# Notebook: a nanobody against leucine-rich repeat-containing protein 20

The target is leucine-rich repeat-containing protein 20 from Parachela, possibly a single domain of it. The binder is a nanobody of 121 residues, counted straight along the chain rather than by an antibody numbering scheme. Both the structures and the changes in binding described here were computed, and none was measured.

Target sequence: MAAAGVAVTRVVRRCHEGQRSQNLDLSACTLKSFPDAVYFLLRNTRLLSCMLEQNQITKIPPKFFFNFNALTVLNLRSNRLTSLPDEVSRIGDLRILDISANRFTDFPHVVIHMPKIQVVLAQENEITEVDTADLKSASRSLKQINLQKNPLSRQTHFQLERLTNERALTFDVSCSPYIENFADVD

Starting design: QVQLVESGGGLVQAGGSLRLSCAASGFTSDNYEEAWYRQAPGKEREWVAAIWSGGGNTRYADSVKGRFTISRDNAKNTVYLQMNSLKPEDTAVYYCNVEVFNLRPPSQNYWGQGTQVTVSA

Computed backbone of the complex, before any changes:
């Protein structure tokens, strides 16, 4: 179909641009999955950044992380992801991960232990619980986790506030204020 | 365009205090860190303190913990470094820095022109 042909042509063009720049931009390409052709097209390219935002991707296959293990930035914002495979930790130089505006119900704790991780954007998901004890052992490189606009449980919200007040963490954790399920108050 | 303007440096005796200011303008990202660095003559520039955007978590180099405090005034978009119990080894040019964590390359790292702090014995 014509729409599919345009989508394939766009992906190929973006891969060629990625070969030259070391930055793969497949944002807004109506992807439902990561295209297998990308592995072949970029097999000899050391990618430093990958932009996949604004697609409809439901999962990232483990082989992505084996093939693109030099990434420093990975943008997965505005997709339909519910999880990341543990193989994300294969990207030893990853500094910035954006998984915001997805459908995560569990925070991918493997990420905060990666050796060079600096920023994890996880706002606008469906995360209810965070292992706050695990946060205390996060990598020393970590500077910020954004959890705003997640339906965090009262317990998780309270524990995050407690850690902040006690200065128990060496990084920032942003979350929305806890709001009871009440009508608006003037 | 990003502009960083430091002020508040000067000459002070050991044991004294100074407050440095850095007024920032021209960027709109929420994903950034503001920091102070310093460079003594003949030495490499070293990190001193950092604060996450919007007045978030603060971090300090071991050599200044307990003596220096970083803070910011969100209304003025200004970051401060309160330096107490100053020592001659704190003598340096102090630089304001903003690192923006861009999802689209290149990463952006902005520096002010620096302000001299001299601590006499």
């Amino acid at each position: 179909m014509a729409a599919a042909g345009v989508a394939v042509t766009r992906v190929v063009r973006r891969c060629h641009e990625g070969q030259r720049s070391q930055n793969l931009d497949l944002s807004a390409c109506t992807l439902k999955s990561f295209p297998d052709a990308v592995y072949f097209l970029l097999r000899n390219t050391r990618l430093l950044s990958c932009m996949l935002e604004q697609n409809q991707i439901t999962k990232i296959p483990p082989k992505f992380f084996f093939n693109f293990n030099a990434l420093t930035v990975l943008n997965l914002r505005s997709n339909r992801l519910t999880s990341l495979p543990d193989e994300v930790s294969r990207i030893g130089d990853l500094r910035i991960l954006d998984i915001s505006a997805n459908r995560f119900t569990d925070f991918p704790h493997v990420v905060i232990h990666m050796p060079k991780i600096q920023v994890v954007l996880a706002q606008e998901n469906e995360i209810t619980e965070v292992d706050t004890a695990d946060l205390k052992s996060a990598s020393r490189s970590l500077k910020q986790i954004n959890l705003q606009k997640n339906p965090l449980s009262r317990q998780t919200h309270f524990q995050l506030e407690r850690l902040t007040n006690e200065r128990a963490l060496t990084f920032d954790v942003s979350c929305s204020p806890y709001i009871e399920n009440f009508a608006d108050v003037d | 365009q990003v502009q960083l303007v430091e002020s508040g440096g000067g000459l002070v005796q050991a044991g004294g205090s100074l407050r440095l200011s850095c007024a920032a303008s021209g960027f709109t990202s929420d994903n950034y860190e503001e920091a102070w660095y310093r460079q003594a003559p003949g030495k490499e520039r070293e990190w001193v303190a950092a604060i996450w955007s919007g007045g978030g978590n603060t971090r300090y180099a071991d050599s200044v913990k307990g003596r220096f405090t970083i803070s910011r005034d969100n209304a003025k978009n200004t970051v401060y470094l309160q330096m107490n119990s100053l020592k001659p080894e704190d003598t340096a040019v102090y630089y304001c820095n903003v690192e923006v964590f861009n999802l689209r390359p290149p990463s952006q790292n902005y520096w002010g022109q620096g302000t001299q702090v001299t601590v006499s014995a």

## The starting design and how it sits

The nanobody lay across neighbouring strands of the target and the loops beside them, using all three of its variable loops (CDRs). In CDR1, N31 rested on target L121, and E33 formed a salt bridge with target K143. In CDR2, W52 covered V119, K143, Q144 and D172, N57 met F171 and D172, and R59 sat near K143, a residue of like charge. CDR3 supplied the rest. E99 paired with K143, F101 spread over I96, Q118, V119 and K143, and L103 lay against N75 and D98. R104 formed salt bridges with D25 and E53, P105 touched N23 and S49, and S107 hydrogen-bonded to R95.

## Step 1: R59Y/F101V/L103S

Three replacements were made together. R59 touched T170 close to K143, F101 covered I96, Q118, V119 and K143, and L103 sat on N75 and D98.

The modelled interface deteriorated badly, so the starting design remained the best design so far. The variant could not be placed reliably, leaving no new contacts to read. Serine is small and polar, so it probably could not replace the leucine's nonpolar contact, but the three effects cannot be separated.

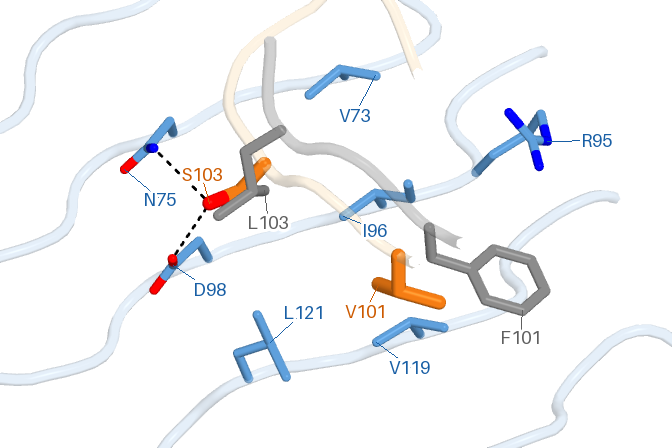
L103S and F101V near target residues V73, N75, R95, I96, D98, V119 and L121, with the old side chains gray, the new ones orange and the target blue. The close-ups each come from a single predicted structure, whose polar contacts are dashed; only those that persist from model to model count as bonds in the text.

## Step 2: N31L/T58I/F101L

N31 rested on L121 and F101 covered I96, Q118, V119 and K143, while T58 in CDR2 had no steady contact with the target.

This triple variant was a better predicted binder and became the best design so far. L31 now met V119, L101 kept only Q118, and I58 still touched nothing steadily. Nearby, W52 gained a hydrogen bond to Q144 and N57 one to K143, though some older CDR2 contacts were lost. A nonpolar residue at 31 plausibly suits V119 better than asparagine, but the gain belongs to the set.

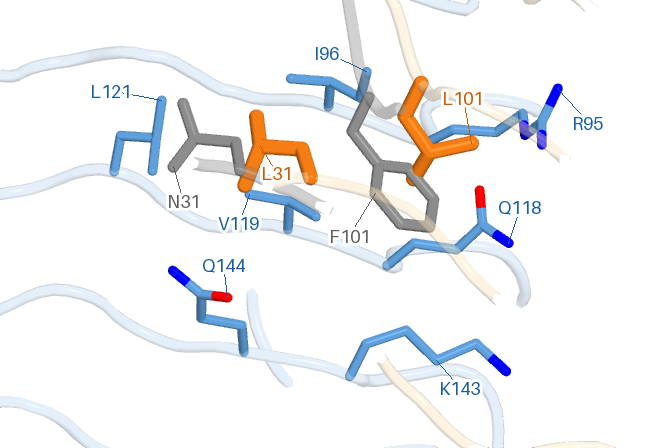
F101L and N31L near target residues R95, I96, Q118, V119, L121, K143 and Q144.

## Step 3: W52Y/R104H

W52 lay against V119, K143 and Q144 and hydrogen-bonded to Q144. R104 held salt bridges with D25 and E53 and rested on M51.

Predicted affinity fell sharply, and both replacements were dropped. Y52 kept K143 and its hydrogen bond to Q144 but lost V119; H104 kept M51 but neither salt bridge. Histidine is a weaker, less certain positive charge than arginine, which may explain part of the loss. L31 and L101 also lost their contacts, and the pair was not tested separately.

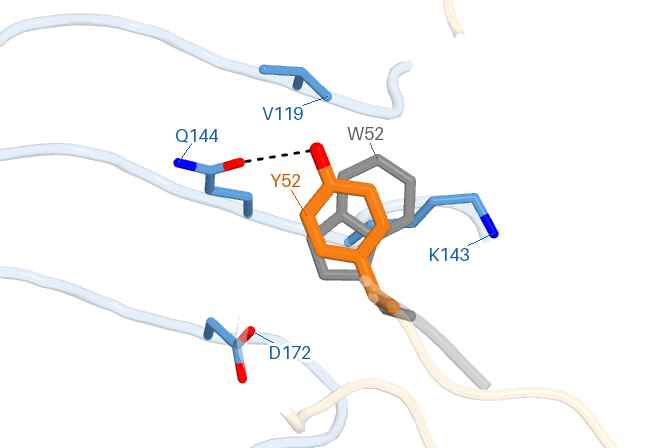
W52Y near target residues V119, K143, Q144 and D172.

## Step 4: N57L

The side chain of N57 hydrogen-bonded to K143 and to the backbone of L142 and T170, and it also lay against K143. Its own backbone bonded to that of T170.

The replacement was predicted to be harmful, and N57 stayed. L57 rested on T170 but made none of those hydrogen bonds. Leucine's side chain cannot form them, a likely reason for the fall. A new contact between L101 and I96 did not make up for it.

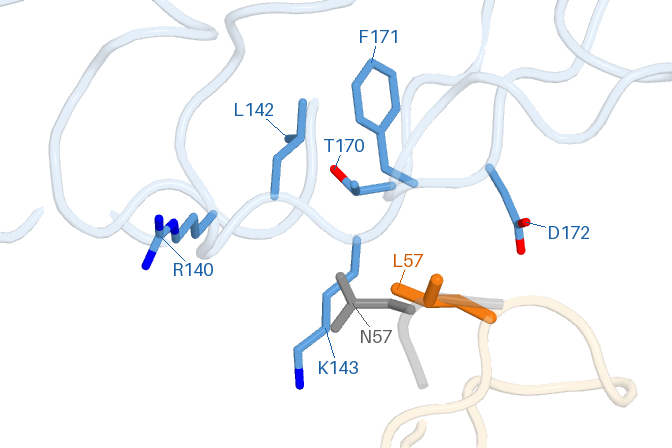
N57L near target residues R140, L142, K143, T170, F171 and D172.

## Step 5: L101P

L101, in CDR3, rested on Q118.

This single replacement made a far poorer predicted binder, and L101 was kept. The model found no dependable placement for the variant. Proline restricts the backbone, so it may have disturbed the shape of CDR3 as well as removing leucine's side chain.

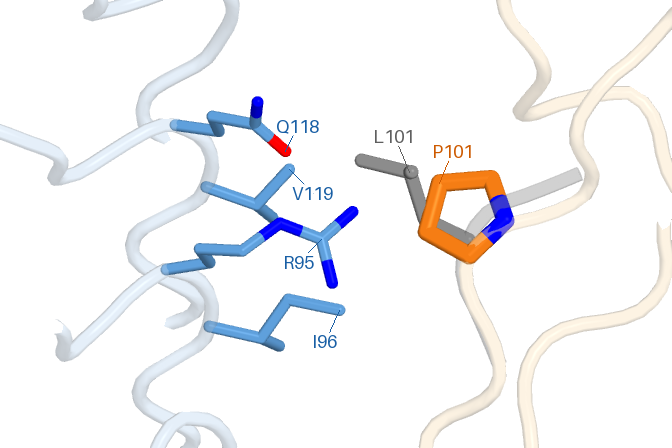
L101P near target residues R95, I96, Q118 and V119.

## Step 6: P105R

P105 lay against S49 and V73.

The modelled interface improved, and R105 was carried forward in the new best design so far. Yet R105 itself made only slight contact with N23, S49 and V73. Elsewhere, L101 reached I96, and the backbones of L103 and R104 hydrogen-bonded to N75 and S49, while L31 lost V119. The contacts of R105 alone do not explain the gain.

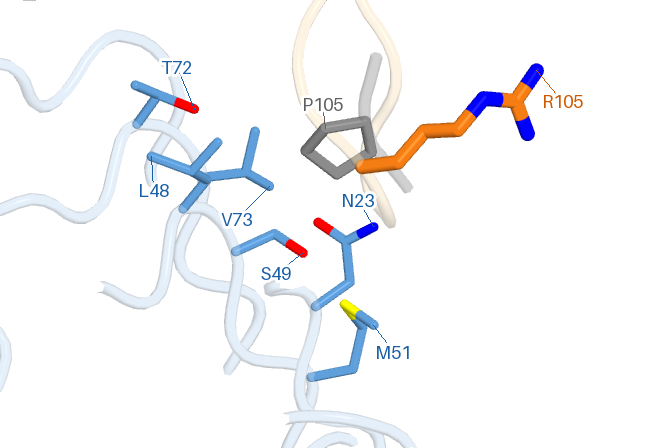
P105R near target residues N23, L48, S49, M51, T72 and V73.

## Step 7: L31F/S107P

L31 made only light contact with V119 and Q144. S107, late in CDR3, hydrogen-bonded to R95.

Together the two replacements were predicted to be helpful, and both entered the best design so far. F31 spread over I96, V119, L121 and Q144. P107 gave up the hydrogen bond but lay against T72 and R95. L103 now met I96, while L101 lost it and the two backbone hydrogen bonds gained with R105 disappeared. Phenylalanine's larger nonpolar surface probably suits this patch, though this step does not separate it from P107.

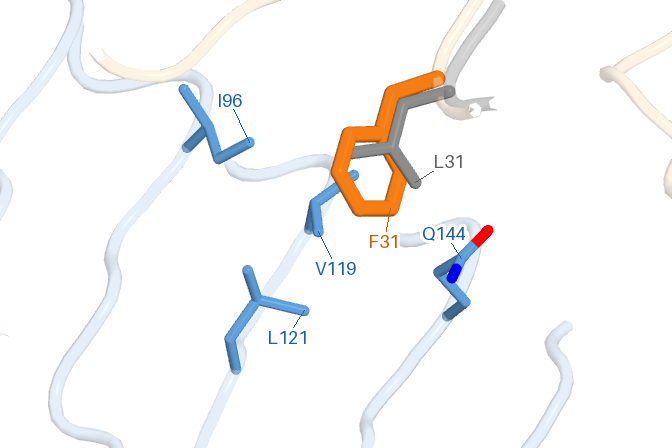
L31F near target residues I96, V119, L121 and Q144.

## Step 8: R59S

By this stage R59 had no steady contact with the target.

Its replacement was predicted to be harmless, with no clear change either way, and R59 was retained. S59 touched nothing steadily either, which fits the flat result. W52 picked up a contact with Q118.

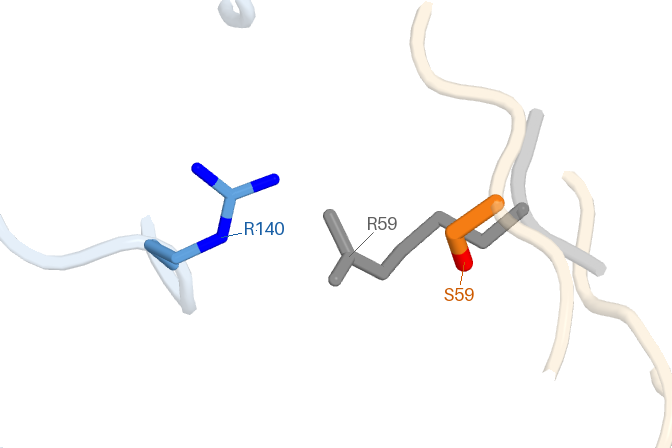
R59S near target residue R140.

## Step 9: W52I

W52 lay against V119 and K143 and hydrogen-bonded to Q144.

Predicted affinity dropped by a large margin, and W52 stayed. No trustworthy placement emerged for the variant. Isoleucine is smaller than tryptophan and its side chain cannot hydrogen-bond, so it probably could not do both of W52's jobs.

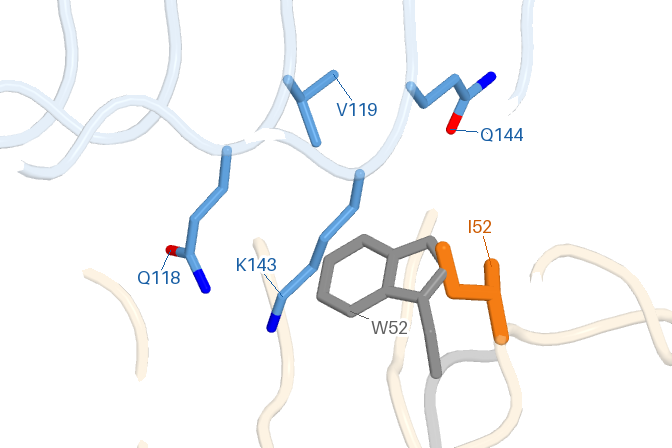
W52I near target residues Q118, V119, K143 and Q144.

## Step 10: F31N

F31 covered I96, V119, L121 and Q144. The replacement restored the asparagine of the starting design.

The result was a poorer predicted binder, and F31 stayed. N31 kept only V119. A small polar side chain offers little to this largely nonpolar patch, which is the likely reason.

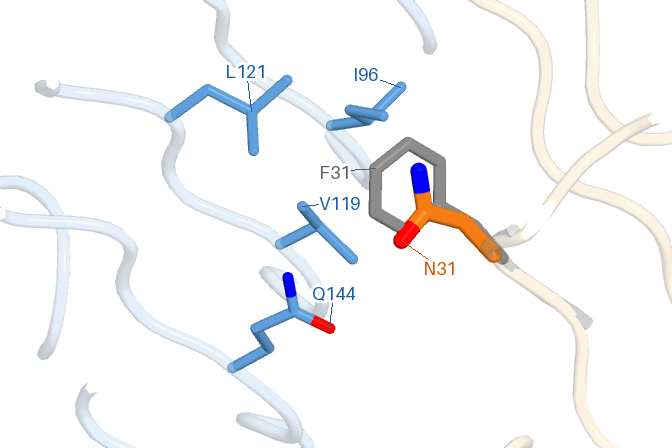
F31N near target residues I96, V119, L121 and Q144.

## Step 11: E34T/I58T/N102S

E34 and I58 had no steady contact with the target, and N102 only grazed V73 and I96.

The predicted binding was essentially unchanged, so the best design so far was left as it was. T34 and T58 remained without steady contacts, and S102 grazed the same two residues. R104 gained a backbone hydrogen bond to S49. Little was at stake at these positions, which fits the result.

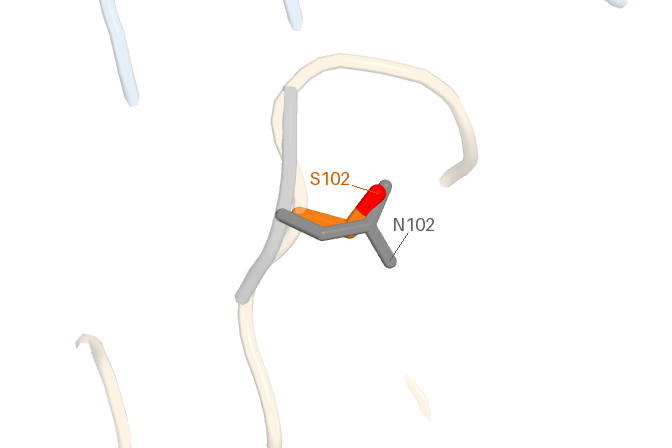
N102S, with no target residue close enough to be drawn.

## Step 12: N102L/L103N/R104M

N102 grazed V73 and I96, L103 lay against I96 and L121, and R104 held its salt bridges with D25 and E53 while resting on M51.

The modelled interface became much worse, and none of the three was kept. The variant had no reliable placement. Methionine carries no charge and cannot pair with D25 or E53, a probable contributor, but the three effects remain tangled.

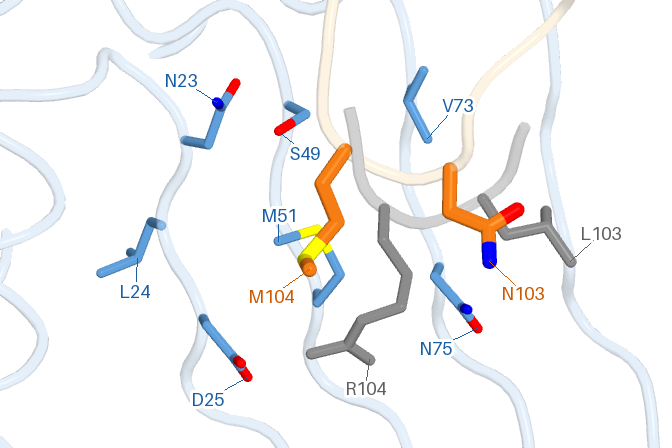
R104M and L103N laid onto the earlier design's pose, near target residues N23, L24, D25, S49, M51, V73 and N75.

## Step 13: E99R/L101P

E99 now formed a salt bridge with R95, and L101 lay against R95 and Q118.

This pair was predicted to be strongly harmful and was set aside. Again the model gave no dependable placement. R99 would put like charge near R95, but L101P had already been very damaging alone, so the share due to E99R is unknown.

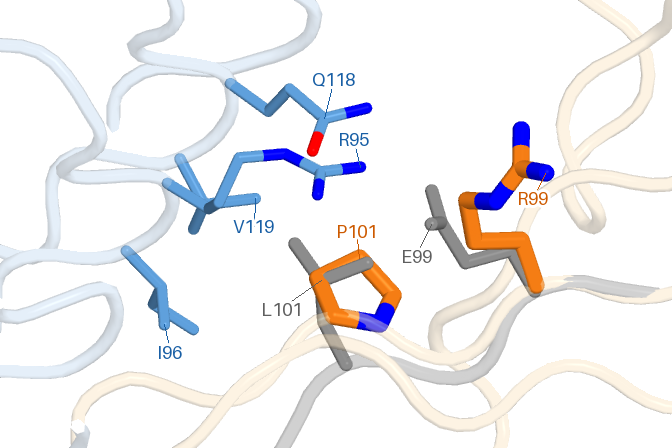
E99R and L101P laid onto the earlier design's pose, near target residues R95, I96, Q118 and V119.

## Step 14: F31M/E33Q

F31 covered I96, V119, L121 and Q144, and E33 held its salt bridge with K143.

Predicted affinity fell, and both original residues stayed. M31 kept only V119, and Q33 just brushed K143. Glutamine is neutral, so the loss of the charge pair may have contributed alongside the smaller contact at 31. New contacts from E99 to Q118 and L101 to I96 did not compensate.

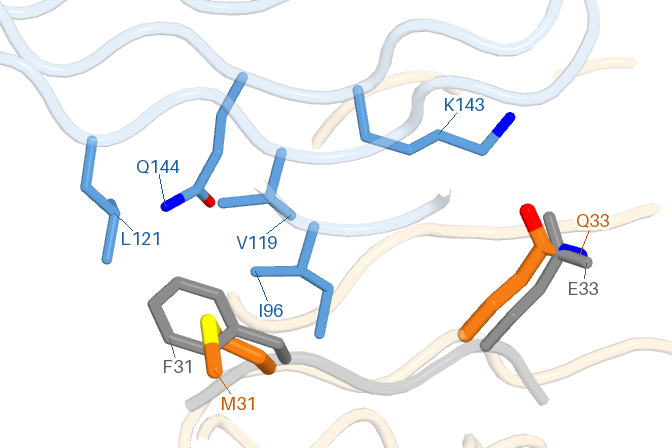
F31M and E33Q near target residues I96, V119, L121, K143 and Q144.

## Step 15: N102Y/P106E

N102 grazed V73 and I96, and P106 lay against L48.

The variant was predicted to bind about as well as its parent, which remained the best design so far. Y102 made the same slight contact. E106 kept L48 and added a hydrogen bond to N23, while the backbone of L103 bonded to N75. Those additions brought no clear predicted benefit, and the contacts do not say why.

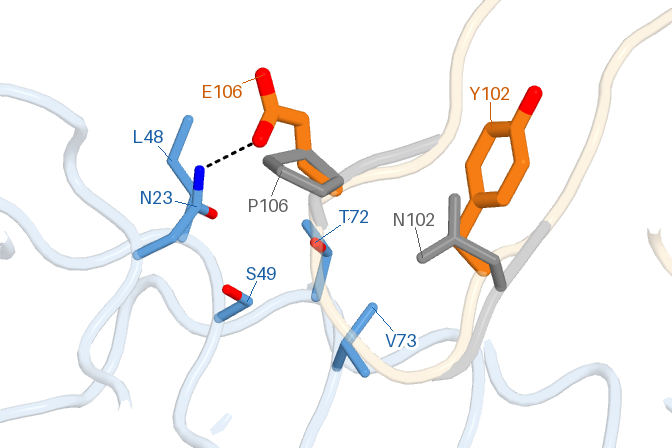
P106E and N102Y near target residues N23, L48, S49, T72 and V73.

## The final design

The overall best was the design from step 7, carrying N31F, T58I, F101L, P105R and S107P. It was a far better predicted binder than the starting design, with a confidently modelled interface.

Final sequence: QVQLVESGGGLVQAGGSLRLSCAASGFTSDFYEEAWYRQAPGKEREWVAAIWSGGGNIRYADSVKGRFTISRDNAKNTVYLQMNSLKPEDTAVYYCNVEVLNLRRPPQNYWGQGTQVTVSA

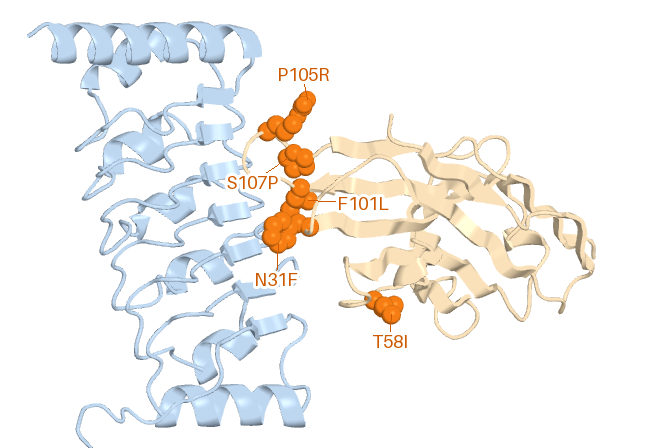
The whole final complex, with the target pale blue, the binder pale orange and the side chains that differ from the start shown as orange spheres.

## What this target wants from a binder

The predictions favor a large aromatic residue at binder position 31, over target I96, V119 and L121. Phenylalanine outperformed asparagine there in a direct comparison. Tryptophan is favored at 52, where it combines broad contact with a hydrogen bond to Q144: isoleucine alone was very damaging, and tyrosine failed alongside R104H. At 57, asparagine's hydrogen bonds near K143 and T170 are worth keeping, since leucine alone was worse.

In CDR3, leucine suits 101, and proline should be avoided there. Leucine at 103 and arginine at 104, facing D25 and E53, also look important, but their replacements were tested only in groups. The same doubt covers the acids at 33 and 99, which pair with K143 and R95.

R105 helped in the predictions without an obvious contact to explain it, and P107 was helpful only in company with F31. Position 59 tolerated serine, and the modest changes tried at 34, 58, 102 and 106 made little difference in their groups. The predictions therefore favor protecting the nonpolar and charge-paired core, and using these quieter positions for further variation.